Designing a minibinder against cysteine dioxygenase

The target is cysteine dioxygenase from Paenibacillus.

Target sequence: MNGFEMLERMPGLNGNESRKAASPRTLQRWLQEWQVPAEALRREAPLPQELPYGRKVLHHSEAMDVVLVHLPPGAQTWIHDHGRSVGCAFVLEGQLSNCIYSLDSYGFPQLKKKSVIDAHEWLLAPKRQIHQMRNEGEVRTVSLHVYAPALKGTRTFYAYEDALDFVI

Starting binder: MSEELEKLQKEFYEEMKRRIEEAAKEGPDEEVLEKLWKEIVRFQRKYGEGEKAKKQLRELFSMIGELLSEINPPV

Modelled complex:
Amino acid sequence: MNGFEMLERMPGLNGNESRKAASPRTLQRWLQEWQVPAEALRREAPLPQELPYGRKVLHHSEAMDVVLVHLPPGAQTWIHDHGRSVGCAFVLEGQLSNCIYSLDSYGFPQLKKKSVIDAHEWLLAPKRQIHQMRNEGEVRTVSLHVYAPALKGTRTFYAYEDALDFVI
Amino acid sequence: MSEELEKLQKEFYEEMKRRIEEAAKEGPDEEVLEKLWKEIVRFQRKYGEGEKAKKQLRELFSMIGELLSEINPPV
Repeated sequence: MNGFEMLERMPGLNGNESRKAASPRTLQRWLQEWQVPAEALRREAPLPQELPYGRKVLHHSEAMDVVLVHLPPGAQTWIHDHGRSVGCAFVLEGQLSNCIYSLDSYGFPQLKKKSVIDAHEWLLAPKRQIHQMRNEGEVRTVSLHVYAPALKGTRTFYAYEDALDFVI
Repeated sequence: MSEELEKLQKEFYEEMKRRIEEAAKEGPDEEVLEKLWKEIVRFQRKYGEGEKAKKQLRELFSMIGELLSEINPPV
């Protein structure tokens, strides 16, 4: 039985419950009730293709996105937000460094907090959080991400230091 | 703040907004968007003072950020 076949049992994929996902902890509760099929999902971990990490959409509707993510050692996402959505992730394998940013008066991201999330632990993404994920370990990181409502109007940020590092 | 500076800021904002919108129509390209982003940063360092200018620059960065997310879907 693969993770695709198990996904239809997840709370919140029914239209009746989608309007109730007001917080990351609600998404966490839904994943816990679903009993995330970790072994099956690890076998489906996507290889990177055009992105520096693997990204596989398991479900997309207006109410919710469910995404399986694979960060090879040393890989990272861009700094980004989730628009109007809240999010929750479950680490299936490896470790995940979660870097949280705030914007300065010009709109540049500044690192505020960094956390390391171990396998079988949770990442909660409140509304409007700006973050970047990194795999700073030596083994792959695999995680399952849920966003409600589905991702829309998200933004990506370059670090201000990148602009300063280009030589004139 | 001088009228000359405010005029320069407005003209820059309008020009960059047009170029970002044109980049979006051509199919967003990360190299193009990064170049635009760096131009805006250079302008900010020299001429970006004042609350109106800060708001305009934040809007330009936000526009680029939305296009970048279309190319590189977030997680």

All structures and binding effects described here come from computation, not measurement.

1. Given L57→Y, G65→L and P73→E, the model expects much weaker binding than for the template, the best design so far. In the template, L57 rests on target Y106, G65 forms a backbone hydrogen bond with target T156, and P73 lies against target L51 and R55. The mutant cannot be placed reliably, so the damage cannot be traced to one site.

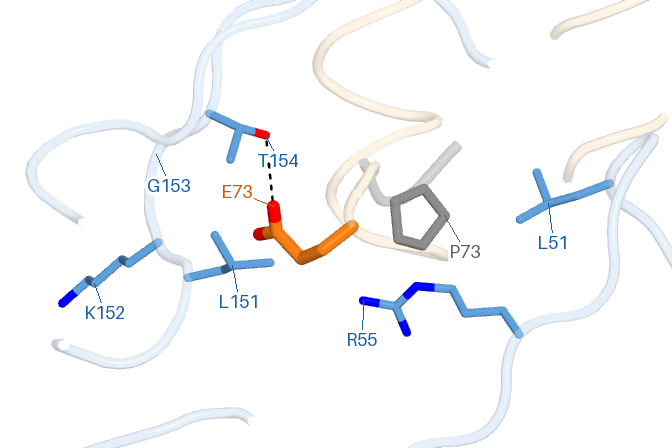
P73→E near target L51 and R55, with the old side chain gray, the new one orange and target residues blue. The close-ups each come from a single predicted structure, whose polar contacts are dashed; the text follows the consensus of the predictions, so the two can differ.

2. The mutant with W37→Y and S69→E is classed as sharply affinity-reducing in the prediction. W37 sits among target F108, Y158, Y160 and A163, while S69 hydrogen-bonds to target T154 and T156. Glutamate may be too long for serine's place, but no dependable complex emerges to test this.

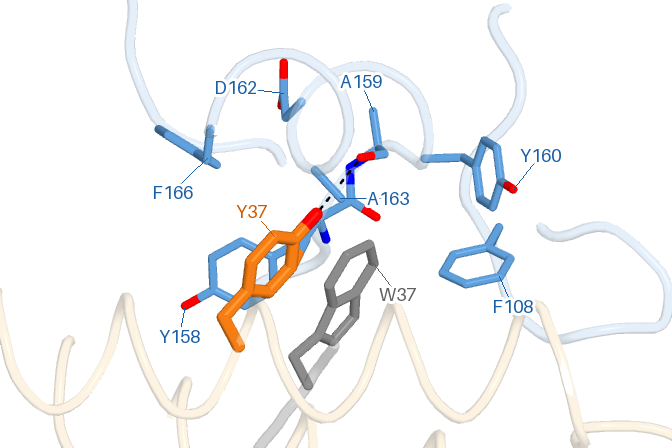
W37→Y with target F108, Y158, Y160 and A163.

3. W37→F, R58→N and S62→Q probably make a far worse binder. The smaller ring at 37 keeps target Y158 and A163 but loses F108 and Y160. N58 hydrogen-bonds to the backbone of target Y106 instead of S105, and Q62 only grazes the surface. Binder E34, L57 and E66 also lose contacts, suggesting a general loosening.

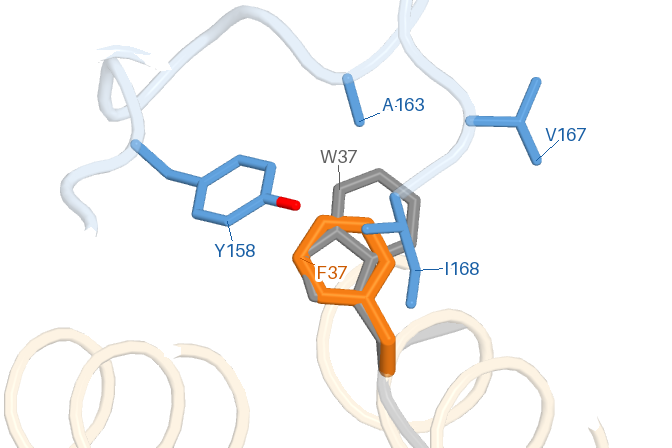
W37→F near target Y158 and A163, with the old binder laid onto the new pose.

4. Swapping in G48→W, G65→Y, N72→Q and P74→H is predicted to leave a much weaker binder. W48 adds little, and Y65 keeps its backbone bond. Q72 and H74 both hydrogen-bond to target T156, while binder S69 loses bonds to T154 and T156. The larger side chains may crowd this target strand.

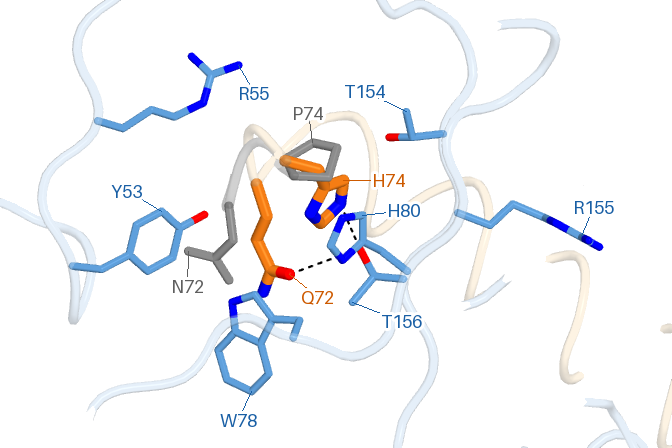
P74→H and N72→Q around target W78, H80 and T156.

5. Carrying K54→R and N72→H, the binder is expected to bind better than the template. R54, in the third helix, reaches target S105 as well as Y106. H72, in the tail, gives up target L51 but adds a hydrogen bond to W78, against which its ring packs. Either could account for the gain, and both enter the template.

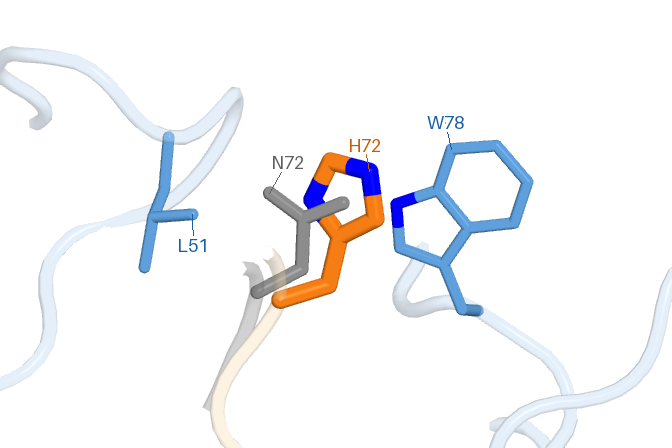
N72→H beside target L51 and W78.

6. Given L68→M and P74→D, the model expects essentially unaltered binding. Methionine covers target T156 and Y158 as leucine does. D74 keeps the backbone bond to target R55 and adds hydrogen bonds to Y53, H80 and the W78 backbone. Contacts lost at binder E34, E66 and S69 may offset these. The template stays.

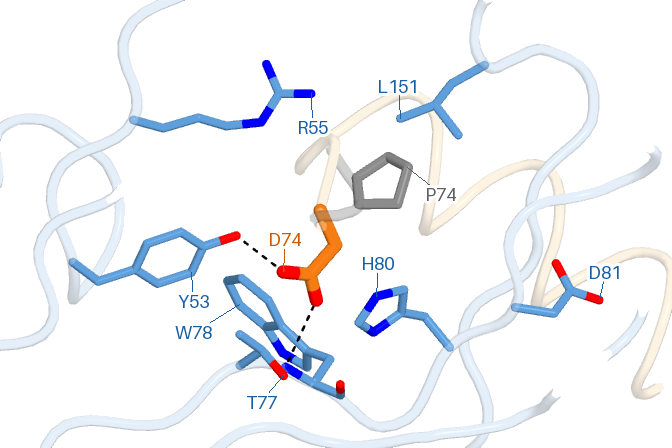
P74→D among target Y53, R55, W78 and H80.

7. For Q44→A, R45→K and R58→N, the predicted classification is strongly affinity-reducing. Q44 had rested on target Y106, R45 had bonded to Y160, and R58 to the S105 backbone. All three contacts vanish as the binder shifts, with N58 moving to target F108 and Y158. New contacts near the target's C-terminus apparently do not compensate.

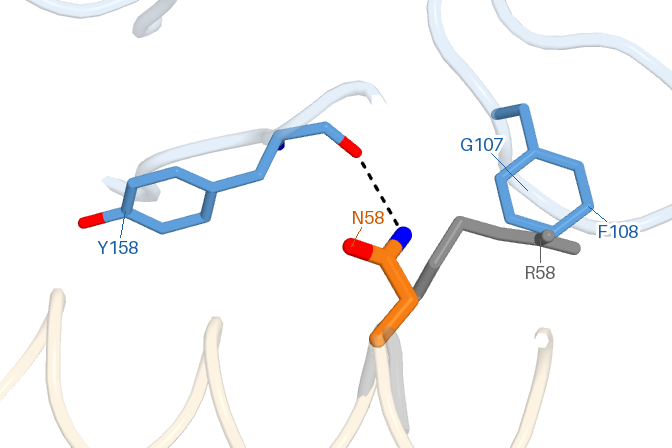
R58→N near target G107, F108 and Y158, with the old binder laid onto the new pose.

8. V41→A, R45→K and R58→N probably give a worse binder. A41 hardly reaches target F108, where valine had packed on both F108 and A163. K45 touches target Y160 without arginine's hydrogen bond, and N58 only brushes Y106 and G107. In this pose, the shorter side chains seem to surrender contacts without replacing them.

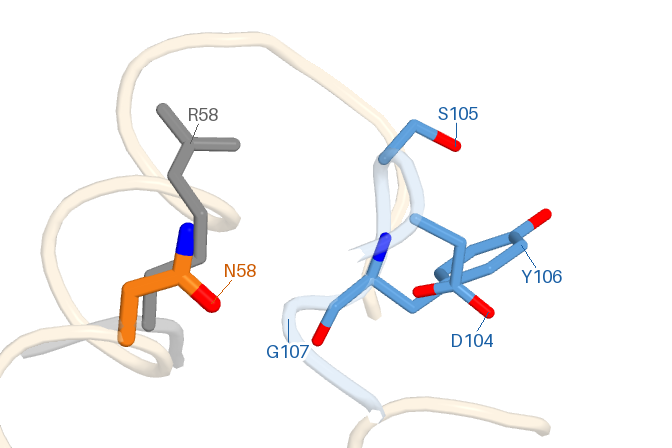
R58→N beside target S105, Y106 and G107.

9. Swapping in R45→K, L68→E and S69→P should, by prediction, leave a stronger binder. The pose shifts, and K45 trades target Y160 for hydrogen bonds to the backbone of L164 and F166. E68 bonds to target Y158, whose hydroxyl suits a carboxylate. P69 loses all of serine's hydrogen bonds but still packs on target T154 and R155, so those bonds appear dispensable here. All three are kept.

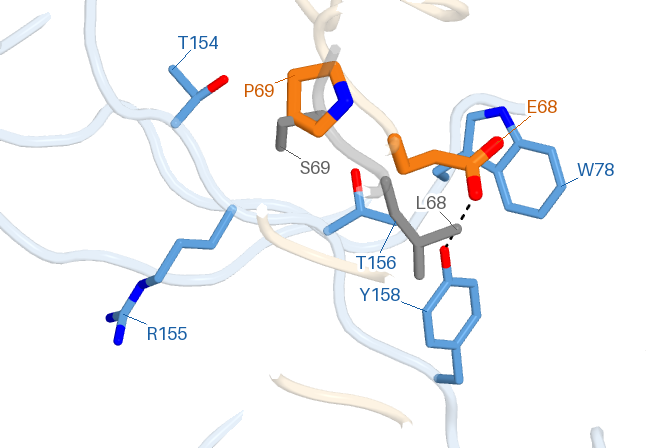
S69→P and L68→E along target T154, R155, T156 and Y158.

10. Carrying K55→Y, R58→N and I71→V, the binder is predicted to outperform the template. Y55 meets target Y106 as lysine did, now perhaps with the benefit of ring against ring. N58 retains arginine's contacts with target Y106, G107 and F108, and position 71 has no steady contact either way. Binder R42 gains target I168, but the contacts do not clearly explain the result. All three carry forward, including R58→N, which featured in losing mutants on earlier templates.

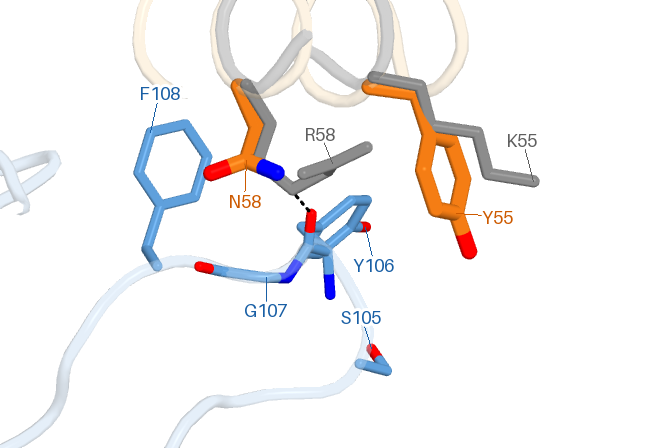
R58→N and K55→Y near target Y106, G107 and F108.

11. Given K45→R, E66→I and P73→V, the model expects greatly diminished binding. In the template, K45 bonds to the backbone of target L164 and F166, E66 lies against target R155, and P73 bonds through its backbone to target Y53. With no trustworthy pose for the mutant, the cause remains open.

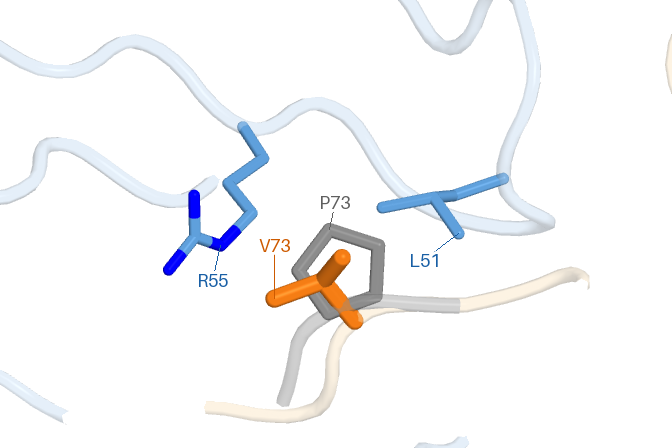
P73→V beside target L51 and R55.

12. The combination G65→V, H72→M, P73→E and P74→L is computed to be strongly affinity-reducing. It puts a branched side chain beside the backbone bond to target T156, removes the ring lying on target W78, and replaces both tail prolines. Proline restricts the backbone, so the tail may lose its shape, although no reliable complex is available to confirm this.

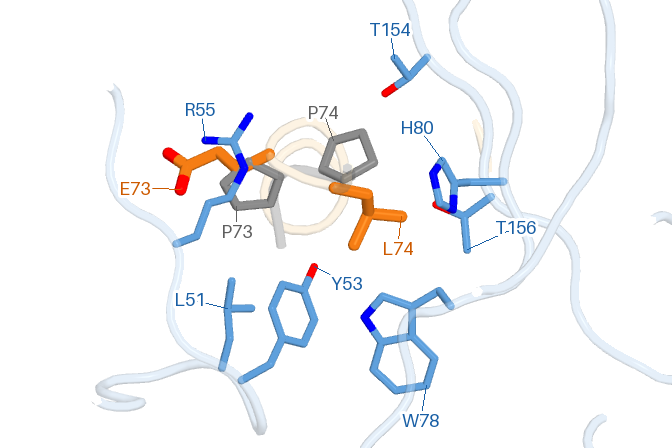
P74→L and P73→E near target Y53, R55, W78 and H80.

13. W37→F with E51→D is probably a neutral change. F37 keeps target Y158 and exchanges F166 for A163, while D51 preserves glutamate's hydrogen bond to target Y106. Both substitutions conserve the chemistry in a smaller side chain, which may be why they are tolerated. Neither is adopted here.

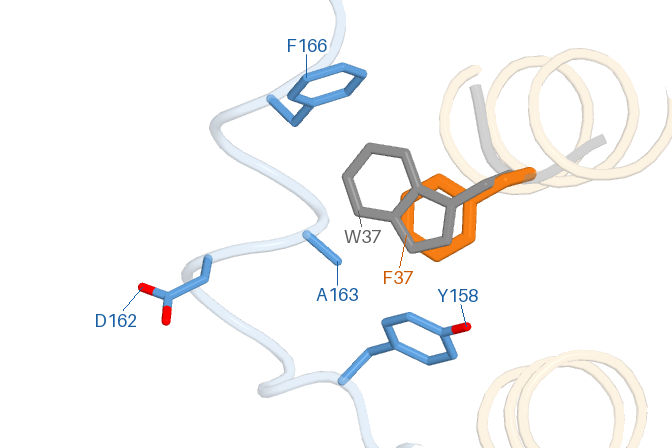
W37→F with target Y158, A163 and F166.

14. Swapping in W37→F, V41→A, Q44→A and E51→D is expected to leave a stronger binder. F37 now touches target Y158, A163 and F166, and D51 holds Y106. A41 moves from target A163 and F166 to V167, and A44 settles on Y160, which glutamine only skimmed. Binder K38, R42 and K45 also engage V167. Comparison with mutant 13 points to the alanines as a pair, which plausibly let the second helix fit closer to the target in this pose, unlike in mutants 7 and 8. All four join the template.

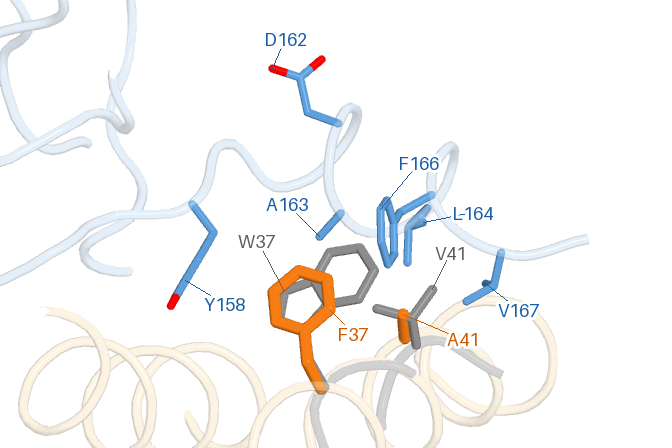
W37→F and V41→A against target Y158, A163, F166 and V167.

15. Carrying D51→Y, R54→M and P74→E, the binder is predicted to bind worse than the template. Y51 loses the hydrogen bond to target Y106, and M54 keeps arginine's neighbours but lacks its charge. E74 gains bonds to target Y53 and the W78 backbone, yet binder V75 loses its backbone bond to target Y147. As in mutant 6, new bonds at 74 come with no net gain, and the template stands.

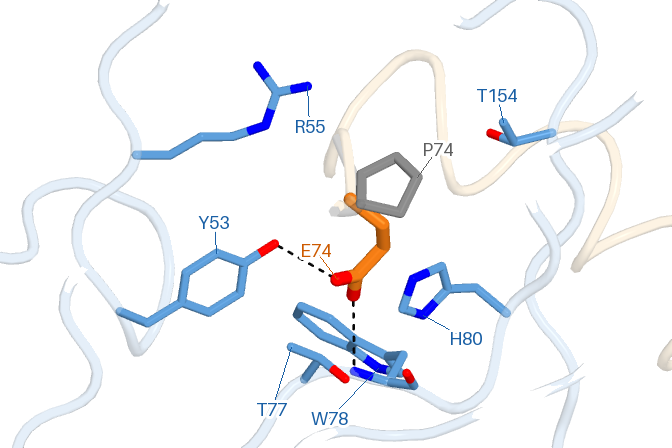
P74→E among target Y53, R55, W78 and H80.

16. Given E30→L and P73→E, the model expects far weaker binding. L30 removes a like-charge pairing with target E50, and E73 forms a salt bridge with target R55, both seemingly helpful. However, position 73 loses target L51, binder F61 and I64 lose target Y158, and E68 loses T156. Proline's rigidity may matter more than the added charge pair.

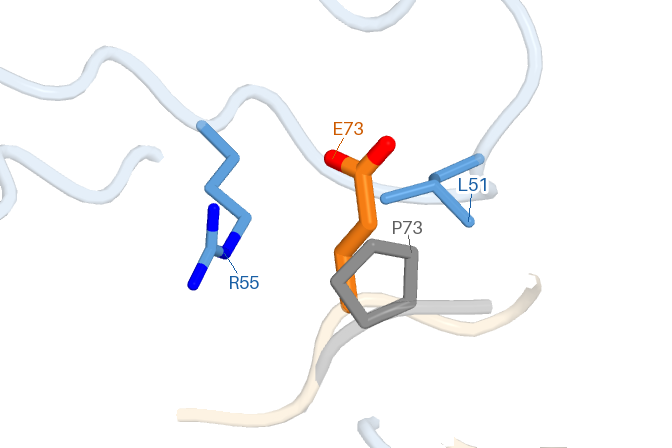
P73→E beside target L51 and R55.

17. The mutant with R54→K, F61→Q and P73→G is predicted to be sharply affinity-reducing. K54 keeps only target Y106, losing F108 and Y160. Polar Q61 no longer reaches target Y158 and A163, and G73 retains backbone bonds but has no side chain to lay on target L51 and R55. The binder shifts, plausibly because both its aromatic packing and its tail are loosened.

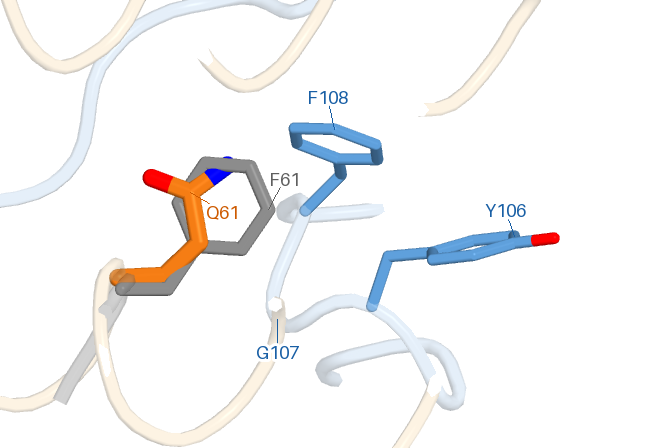
F61→Q near target Y106, G107 and F108, with the old binder laid onto the new pose.

The best design overall is mutant 14, which accumulates the substitutions of mutants 5, 9, 10 and 14. Its modelled interface is confident, and it is predicted to bind far better than the starting design.

Final binder: MSEELEKLQKEFYEEMKRRIEEAAKEGPDEEVLEKLFKEIARFAKKYGEGDKARYQLNELFSMIGELEPEVHPPV

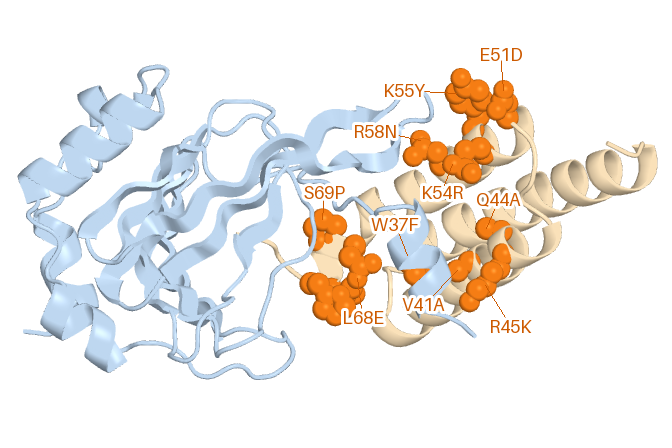
The final complex, with the target pale blue, the binder pale orange and the side chains that differ from the start as orange spheres.

The predictions favor a binder that joins a well-fitted helical face to a stiff tail. On the second helix, they favor an aromatic ring at 37 against target Y158, A163 and F166, small residues at 41 and 44, and lysine at 45 to bond with the target backbone. On the third, they favor an acid at 51, R54, Y55 and N58 around target Y106, with F61 on target F108 and Y158. G65, E68 and P69 then follow target T154 to Y158.

In the tail, the predictions favor H72 against target W78, proline at 73, and proline or possibly aspartate at 74. V75, never varied, packs on target Y53, R55, V69 and M133 and bonds through its backbone to H80, H82 and Y147.

The changes to avoid are replacing P73 and putting bulk at 65, since every such mutant is predicted to be far worse. Adding a hydrogen bond or salt bridge at the expense of existing packing also looks unrewarding. Because substitutions always came in groups, these preferences are inferences, and they depend on the surrounding sequence and pose.